Nanobody substitutions at a histidine-centred site on a response regulator receiver protein

The only histidine in the target, a response regulator receiver protein from Thermosphaera aggregans, lay on a strand of the binding site, with hydrophobic residues, lysines and the C-terminal helix nearby. The binder was a 125-residue nanobody. All structures and effects on binding were computed, and none was measured.

Target sequence: MVGNNIIVVTVGKGWVSSLASSEKLLVYDMDSRKILAEIPSPGINIDVLEDLLDEYDASILVSTSIPEESILAIEEGGVKIHIVKPVKLEEFLENL

Starting nanobody: QVQLVESGGGSVQAGGSLRLSCAASGSISDLPEVGWFRQAPGKEREGVAALIIVFRRPYYADSVKGRFTVSLDNAKNTVYLQMNSLKPEDTALYYCAAALKSDFEEIPPEDYDYWGQGTQVTVSA

Predicted starting complex, target first:
Amino acid sequence: MVGNNIIVVTVGKGWVSSLASSEKLLVYDMDSRKILAEIPSPGINIDVLEDLLDEYDASILVSTSIPEESILAIEEGGVKIHIVKPVKLEEFLENL
Amino acid sequence: QVQLVESGGGSVQAGGSLRLSCAASGSISDLPEVGWFRQAPGKEREGVAALIIVFRRPYYADSVKGRFTVSLDNAKNTVYLQMNSLKPEDTALYYCAAALKSDFEEIPPEDYDYWGQGTQVTVSA
């Protein structure tokens, strides 16, 4: 049983970003509070995003926005979408 | 469209306890954030407590820390505000509200998108 509390965060220029404008995905383990990976973002390429979320057993995708047409596909993959206001990545992780 | 309904308000003497409930028309676990606010006569509405739903992460105004607890019951589709050690200055109309984007800092009312009609809490000396 691995990665029950794995979250993925869309990141750009040191901030939590939208999916569309993200530069990377941060894979973060809530239990250990460690960054597992930083991956170039697939942006709105949903097939690639779904594959990445599945590879890491992500349970939550965190972003400032997700395109409406992508939401259903992500949620059908068993991933909960969580929307936040723009915030520096360090601040987000510290307050998690 | 989310509809929120508060209940559990009433009158109590100082030092007493009340538990407020916030029920949602849809699944409350799908909301990013649920907050409790209050407004006393002649004052501006202020944030009291909030819960970031997916992380079960609570936060509180300084004036209520240690006395109030916010929680979620998924089975009952309800967010609660447990209010202990009540003081006359806690007297206010209490509102439940939901935000479509979470914020990990202060609980400003202008960031919340859906509001209940409020439930009155009165604390007598």

Residues were numbered sequentially along each chain, not by an antibody scheme. Every substitution was made in the nanobody, and each design was compared with the best one so far, called the template.

1. The first design combined Phe55 to Asn in CDR2 with Phe104 to Leu in CDR3. Phe55 had packed against target Ile7, Met30, Ile60, His82 and Leu96, and Phe104 against target Phe92 and Asn95. The result was a large predicted loss, and the starting design remained the template. The variant could not be placed reliably on the target. A small polar amide probably suited the hydrophobic patch around Phe55 poorly, although the two substitutions were not separated.

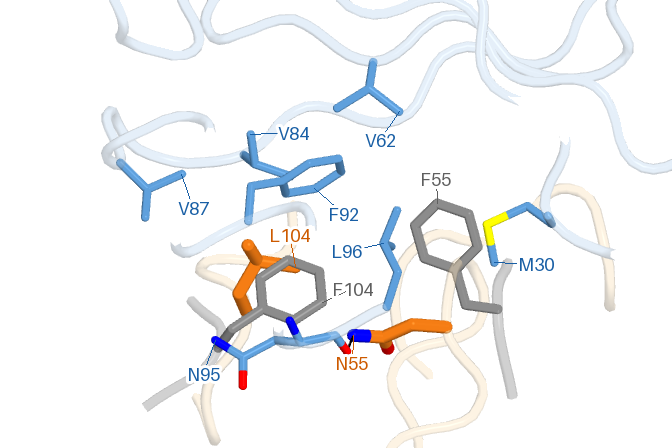
Phe55 to Asn and Phe104 to Leu near target Met30, Phe92, Asn95 and Leu96, with old side chains gray, new ones orange and target residues blue. In every panel, a dashed line is a polar contact in that particular model; the text goes by what most predictions agree on, which may be fewer bonds.

2. Phe104 to Met was paired with Glu105 to Asn. Phe104 had rested on target Phe92 and Asn95, while Glu105 lay close to the like charge of target Glu91. This design came out ahead in the prediction and became the template. Met104 kept both contacts and added target Val84, and Asn105 hydrogen-bonded to Glu91. Elsewhere, binder Arg57 reached target Leu96, and binder Ser102 lost a hydrogen bond to target His82. Relief of charge repulsion and a more flexible hydrophobic side chain may both have contributed.

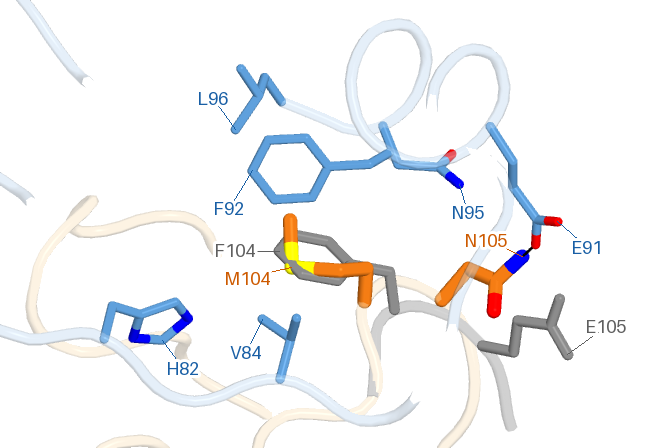
Phe104 to Met and Glu105 to Asn beside target Val84, Glu91, Phe92 and Asn95.

3. Ser29 to Trp in CDR1 accompanied Arg57 to Ser in CDR2. Ser29 had formed a backbone hydrogen bond to target Lys80. Arg57 had bonded to the backbone of target Asn95 and packed against that residue and Leu96. Predicted affinity fell, and neither substitution was kept. Trp29 preserved the bond and added packing on Lys80, but Ser57 only grazed its partners. Losing arginine's reach to the end of the helix plausibly outweighed the added contact.

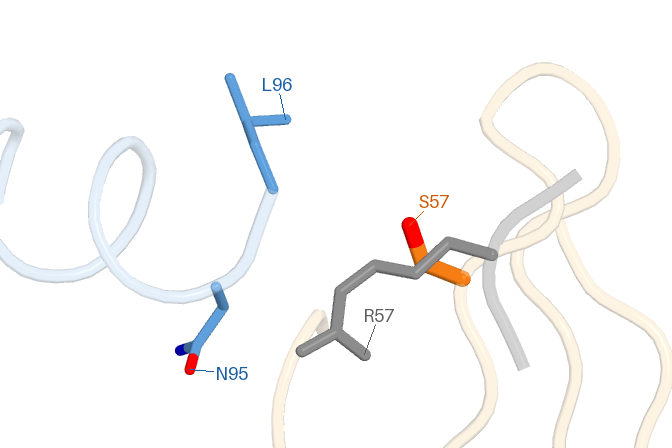
Arg57 to Ser beside target Asn95 and Leu96.

4. Phe55 to Asp, made alone, replaced the ring that lay against target Ile7, Met30, Ile60, His82 and Leu96. The variant was predicted to bind far more weakly and was discarded. No dependable binding arrangement emerged. Burying a carboxylate among nonpolar groups is costly, and together with design 1 this suggested that the patch needed a large hydrophobic partner.

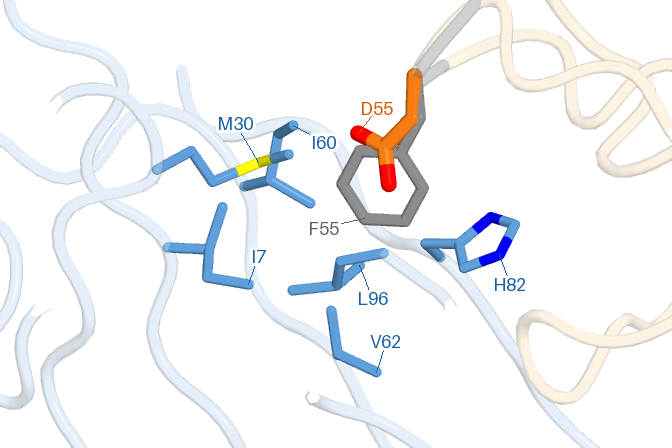
Phe55 to Asp, overlaid on the template's pose, among target Ile7, Met30, Ile60, His82 and Leu96.

5. Ser102 to Ala altered a CDR3 residue whose backbone hydrogen-bonded to the backbones of target Ile83 and Lys85. A predicted gain made this design the template. Ala102 retained both bonds. The serine hydroxyl had already lost its bond to target His82, so removing it may have avoided burying an unpaired polar group.

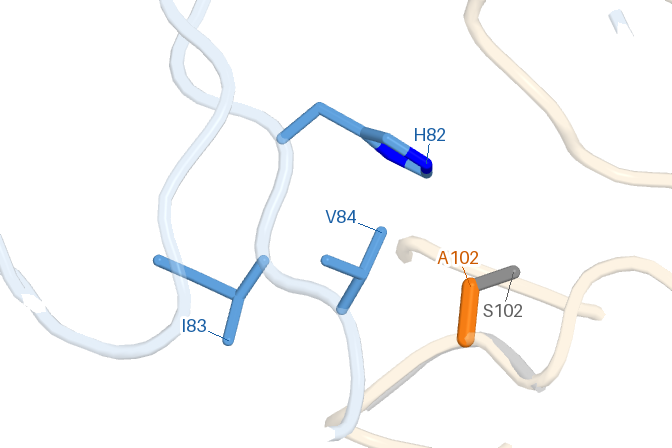
Ser102 to Ala beside target His82, Ile83 and Val84.

6. Ala102 to Ser was combined with Asn105 to Asp. Ala102 had paired with the backbone of target Ile83 and Lys85, and Asn105 had bonded to target Glu91. The design came out far behind in the prediction and was dropped. Its position on the target was too uncertain to assign contacts. The pair undid the previous improvement and probably restored charge repulsion near Glu91. That explanation was incomplete, since the starting design had bound in a defined position in the model with Ser102 and an acidic residue 105.

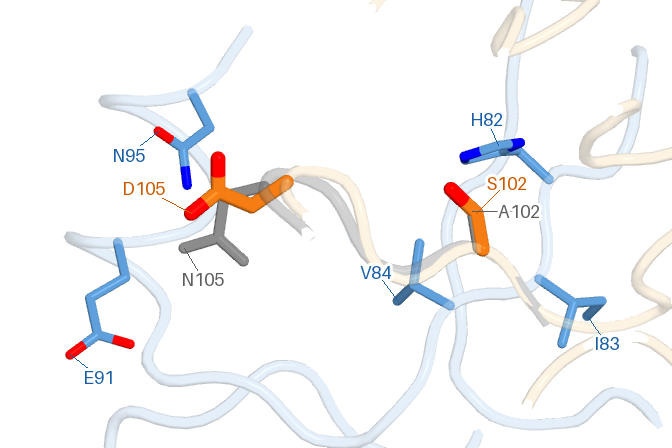
Ala102 to Ser and Asn105 to Asp near target His82, Ile83, Glu91 and Asn95.

7. Asp103 to Gly removed a CDR3 side chain that packed against target Lys85 and formed a salt bridge with it. Predicted affinity rose sharply, and the design became the template. Gly103 hardly contacted Lys85. Binder Lys101 gained packing on target Val84, while binder Asn105 lost its bond to target Glu91. The contacts alone did not explain the result. Glycine can adopt backbone angles unfavorable to other residues, which may have eased the loop's fit against the target strand.

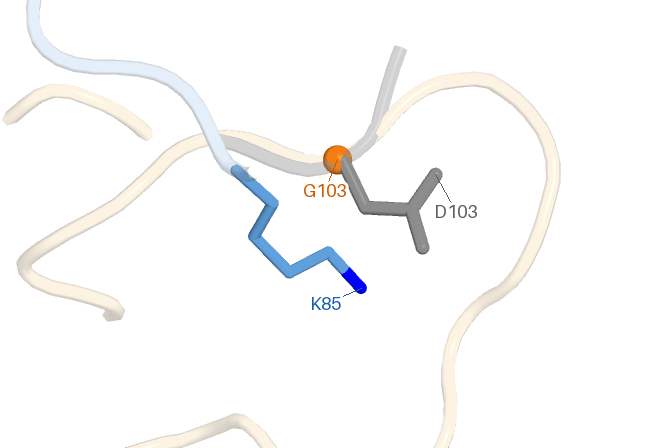
Asp103 to Gly beside target Lys85.

8. Ser29 to Ala and Gly103 to Glu changed residues that by then only brushed target Lys80 and Lys85, respectively. The pair was expected to reduce affinity greatly, so the template stayed. Ala29 made a backbone hydrogen bond to Lys80, and binder Asn105 regained its bond to target Glu91, but Glu103 formed no salt bridge and scarcely met Lys85. Loss of glycine's flexibility was a plausible cause, though it was not isolated here.

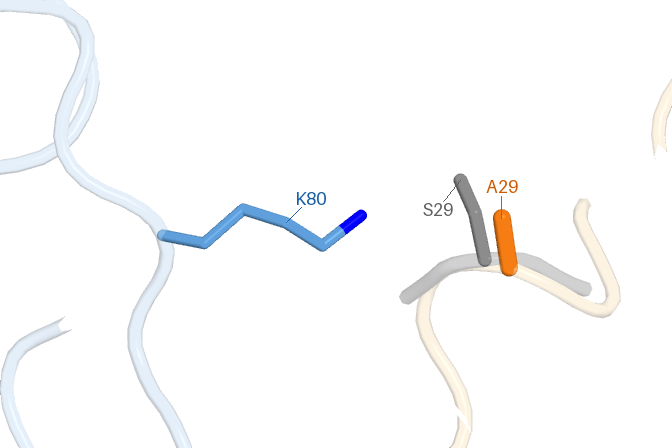
Ser29 to Ala beside target Lys80.

9. Leu100 to Val shortened a CDR3 residue in marginal contact with target Ile83. Predicted affinity was essentially unchanged, and Leu100 was retained. Valine made the same faint contact, suggesting that this side chain contributed little directly.

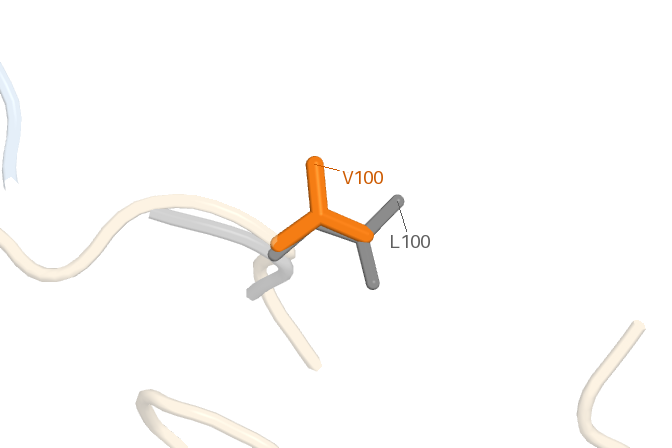
Leu100 to Val, with no target residue near enough to be drawn.

10. Ile52 to Phe in CDR2 was tested with Gly103 to Asn. The original residues had only skimmed target His82 and Lys85, respectively. A large predicted loss left the template in place. Yet Phe52 packed on His82 and Asn103 hydrogen-bonded to Lys85. Binder Phe55 and Ala102 gained contact with target Val62 and Val84, respectively, and binder Lys101 traded its packing on Val84 for a bond to the backbone of target Thr64. The added contacts did not account for the loss, which could have reflected crowding at position 52 or strain at 103.

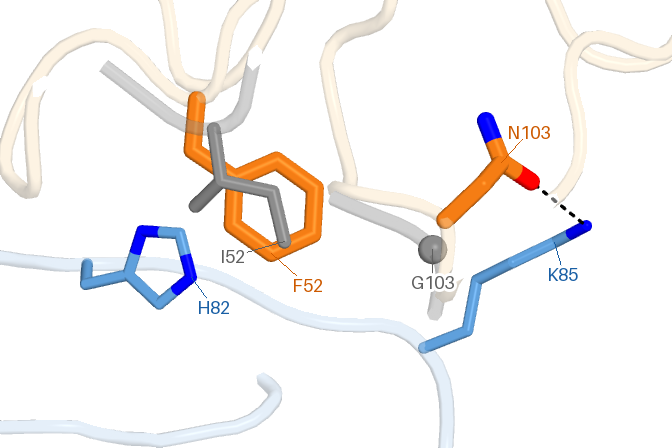
Ile52 to Phe and Gly103 to Asn beside target His82 and Lys85.

11. Gly103 to Leu was the sole substitution, at a position that had little contact with target Lys85. This variant was predicted to bind much more weakly and was set aside. Leu103 packed against Lys85, and binder Ala102 against target Val84. Because a side chain at 103 was unfavorable even when it made contact, the result supported a conformational role for glycine.

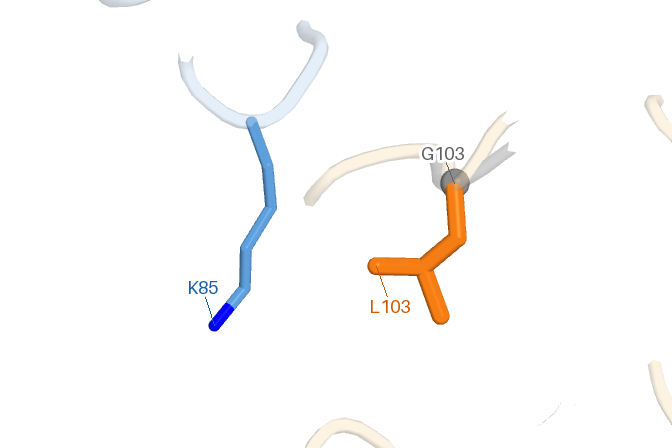
Gly103 to Leu beside target Lys85.

12. Leu100 to Ile was joined by Lys101 to Phe. Leu100 had grazed target Ile83, whereas Lys101 had packed along target Ile83, Val84 and Lys85. Predicted affinity fell steeply, and both were rejected. Ile100 made no consistent contact, and Phe101 kept only Ile83. Since valine had been tolerated at 100, a poor fit of the rigid ring against the strand was the likelier cause.

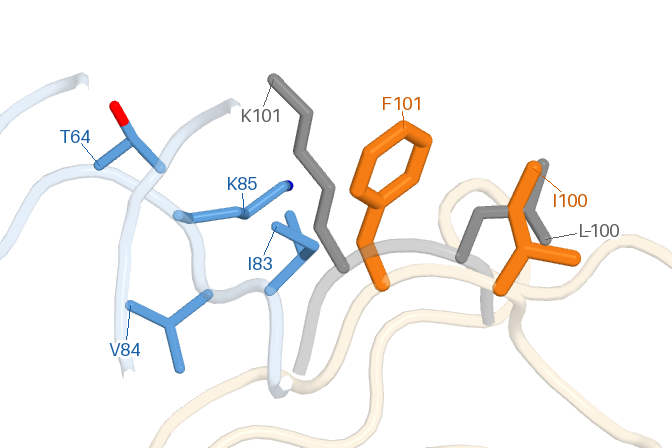
Leu100 to Ile and Lys101 to Phe near target Thr64, Ile83, Val84 and Lys85.

13. Ala102 to Phe enlarged the residue whose backbone paired with target Ile83 and Lys85. The design came out well behind in the prediction, a large loss, and Ala102 was kept. The nanobody adopted a different pose, in which Phe102 made a backbone hydrogen bond to target Asn5 and packed on target Asn5, Met30, Ser59 and Ile60. The original pairing apparently left no room for a ring.

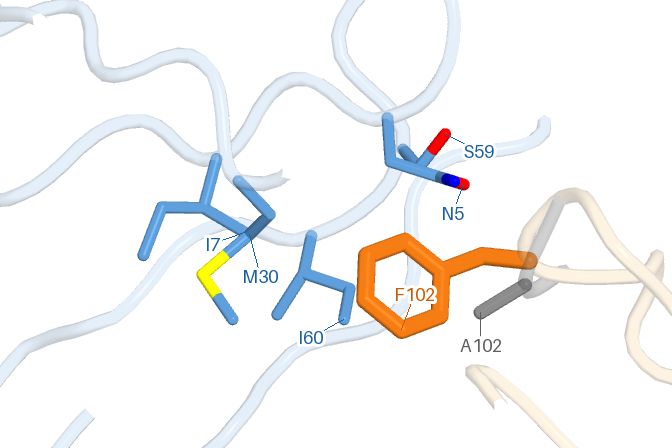
Ala102 to Phe near target Asn5, Met30, Ser59 and Ile60, with the template overlaid on the variant's pose.

14. Met104 to Phe changed a side chain then resting on target Val87, Phe92 and Asn95. The prediction showed no appreciable difference, and the template was unchanged. Phe104 kept Val87 and Phe92 and exchanged Asn95 for target Val84. This surface seemed to accept either hydrophobic shape, hinting that the gain in design 2 had owed more to Asn105, albeit in a different template.

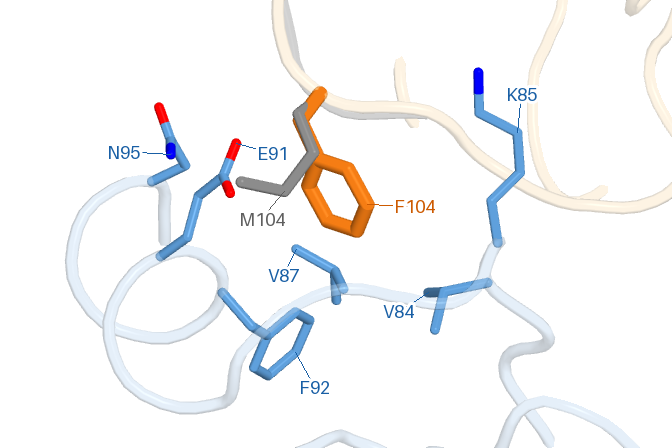
Met104 to Phe among target Val84, Val87, Phe92 and Asn95.

15. Lys101 to Ala was combined with Met104 to Leu. Lys101 had lain along target Ile83, Val84 and Lys85, and Met104 against target Val87, Phe92 and Asn95. The pair was expected to enhance affinity and was carried forward as the template. Ala101 kept all three contacts, while Leu104 packed on target Val87, Glu91 and Asn95. Removing a positive charge near Lys85 may have helped, as may leucine's fit against the helix, but their shares were unresolved.

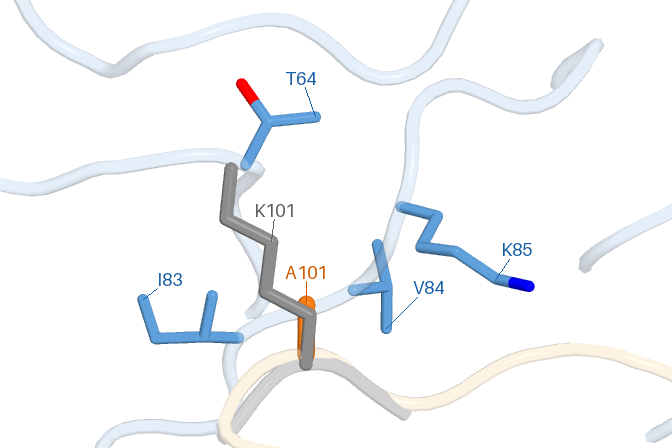
Lys101 to Ala beside target Thr64, Ile83, Val84 and Lys85.

16. Gly103 to Ile was made with Leu104 to Pro. Gly103 had no persistent target contact, and Leu104 had packed on target Val87, Glu91 and Asn95. The outcome was a predicted loss, and the template stood. Ile103 just reached target Lys85, and Pro104 kept only Val87. Binder Asp111 lost its salt bridge to Lys85, although binder Arg57 gained packing and a backbone bond at target Leu96, and binder Ala102 met target Val84. A stiffer loop and reduced contact with the helix were plausible causes.

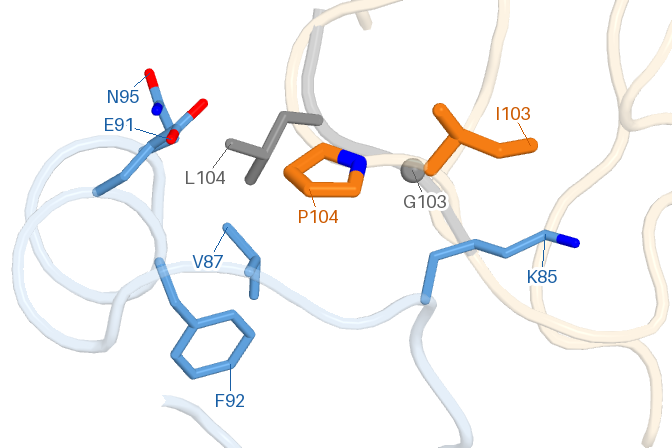
Gly103 to Ile and Leu104 to Pro near target Lys85, Val87, Glu91 and Asn95.

Design 15 was the best overall and was predicted to bind far more tightly than the starting nanobody, with a confidently modelled interface. Its substitutions all lay in CDR3: Lys101 to Ala, Ser102 to Ala, Asp103 to Gly, Phe104 to Leu and Glu105 to Asn.

Final nanobody: QVQLVESGGGSVQAGGSLRLSCAASGSISDLPEVGWFRQAPGKEREGVAALIIVFRRPYYADSVKGRFTVSLDNAKNTVYLQMNSLKPEDTALYYCAAALAAGLNEIPPEDYDYWGQGTQVTVSA

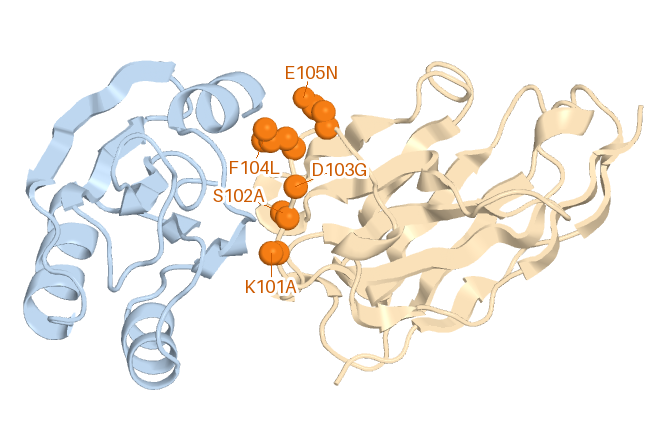
The final complex, with the target pale blue, the nanobody pale orange and side chains that differ from the start as orange spheres.

The predictions favored a binder that filled the target's hydrophobic patch and paired with its strand. In CDR2, Phe55 covered target Ile7, Met30, Ile60, His82 and Leu96, flanked by Val54 on target Ile60 and His82 and by the long Arg57 reaching the backbone of target Asn95. In CDR3, small residues at 101 and 102 lay along target Ile83 to Lys85, with position 102 supplying backbone hydrogen bonds and glycine preferred at 103. Position 104 suited a hydrophobic side chain near target Val87 and the helix. Neutral Asn105 finally bonded to target Asn95, and binder Asp111 supplied the salt bridge to target Lys85.

The predictions disfavored small polar or charged residues at 55, a ring at 102 and every side chain tried at 103. With less certainty, because these came in paired substitutions, they also argued against shortening Arg57, a ring at 52 or 101, proline at 104 and an acidic residue at 105 near target Glu91.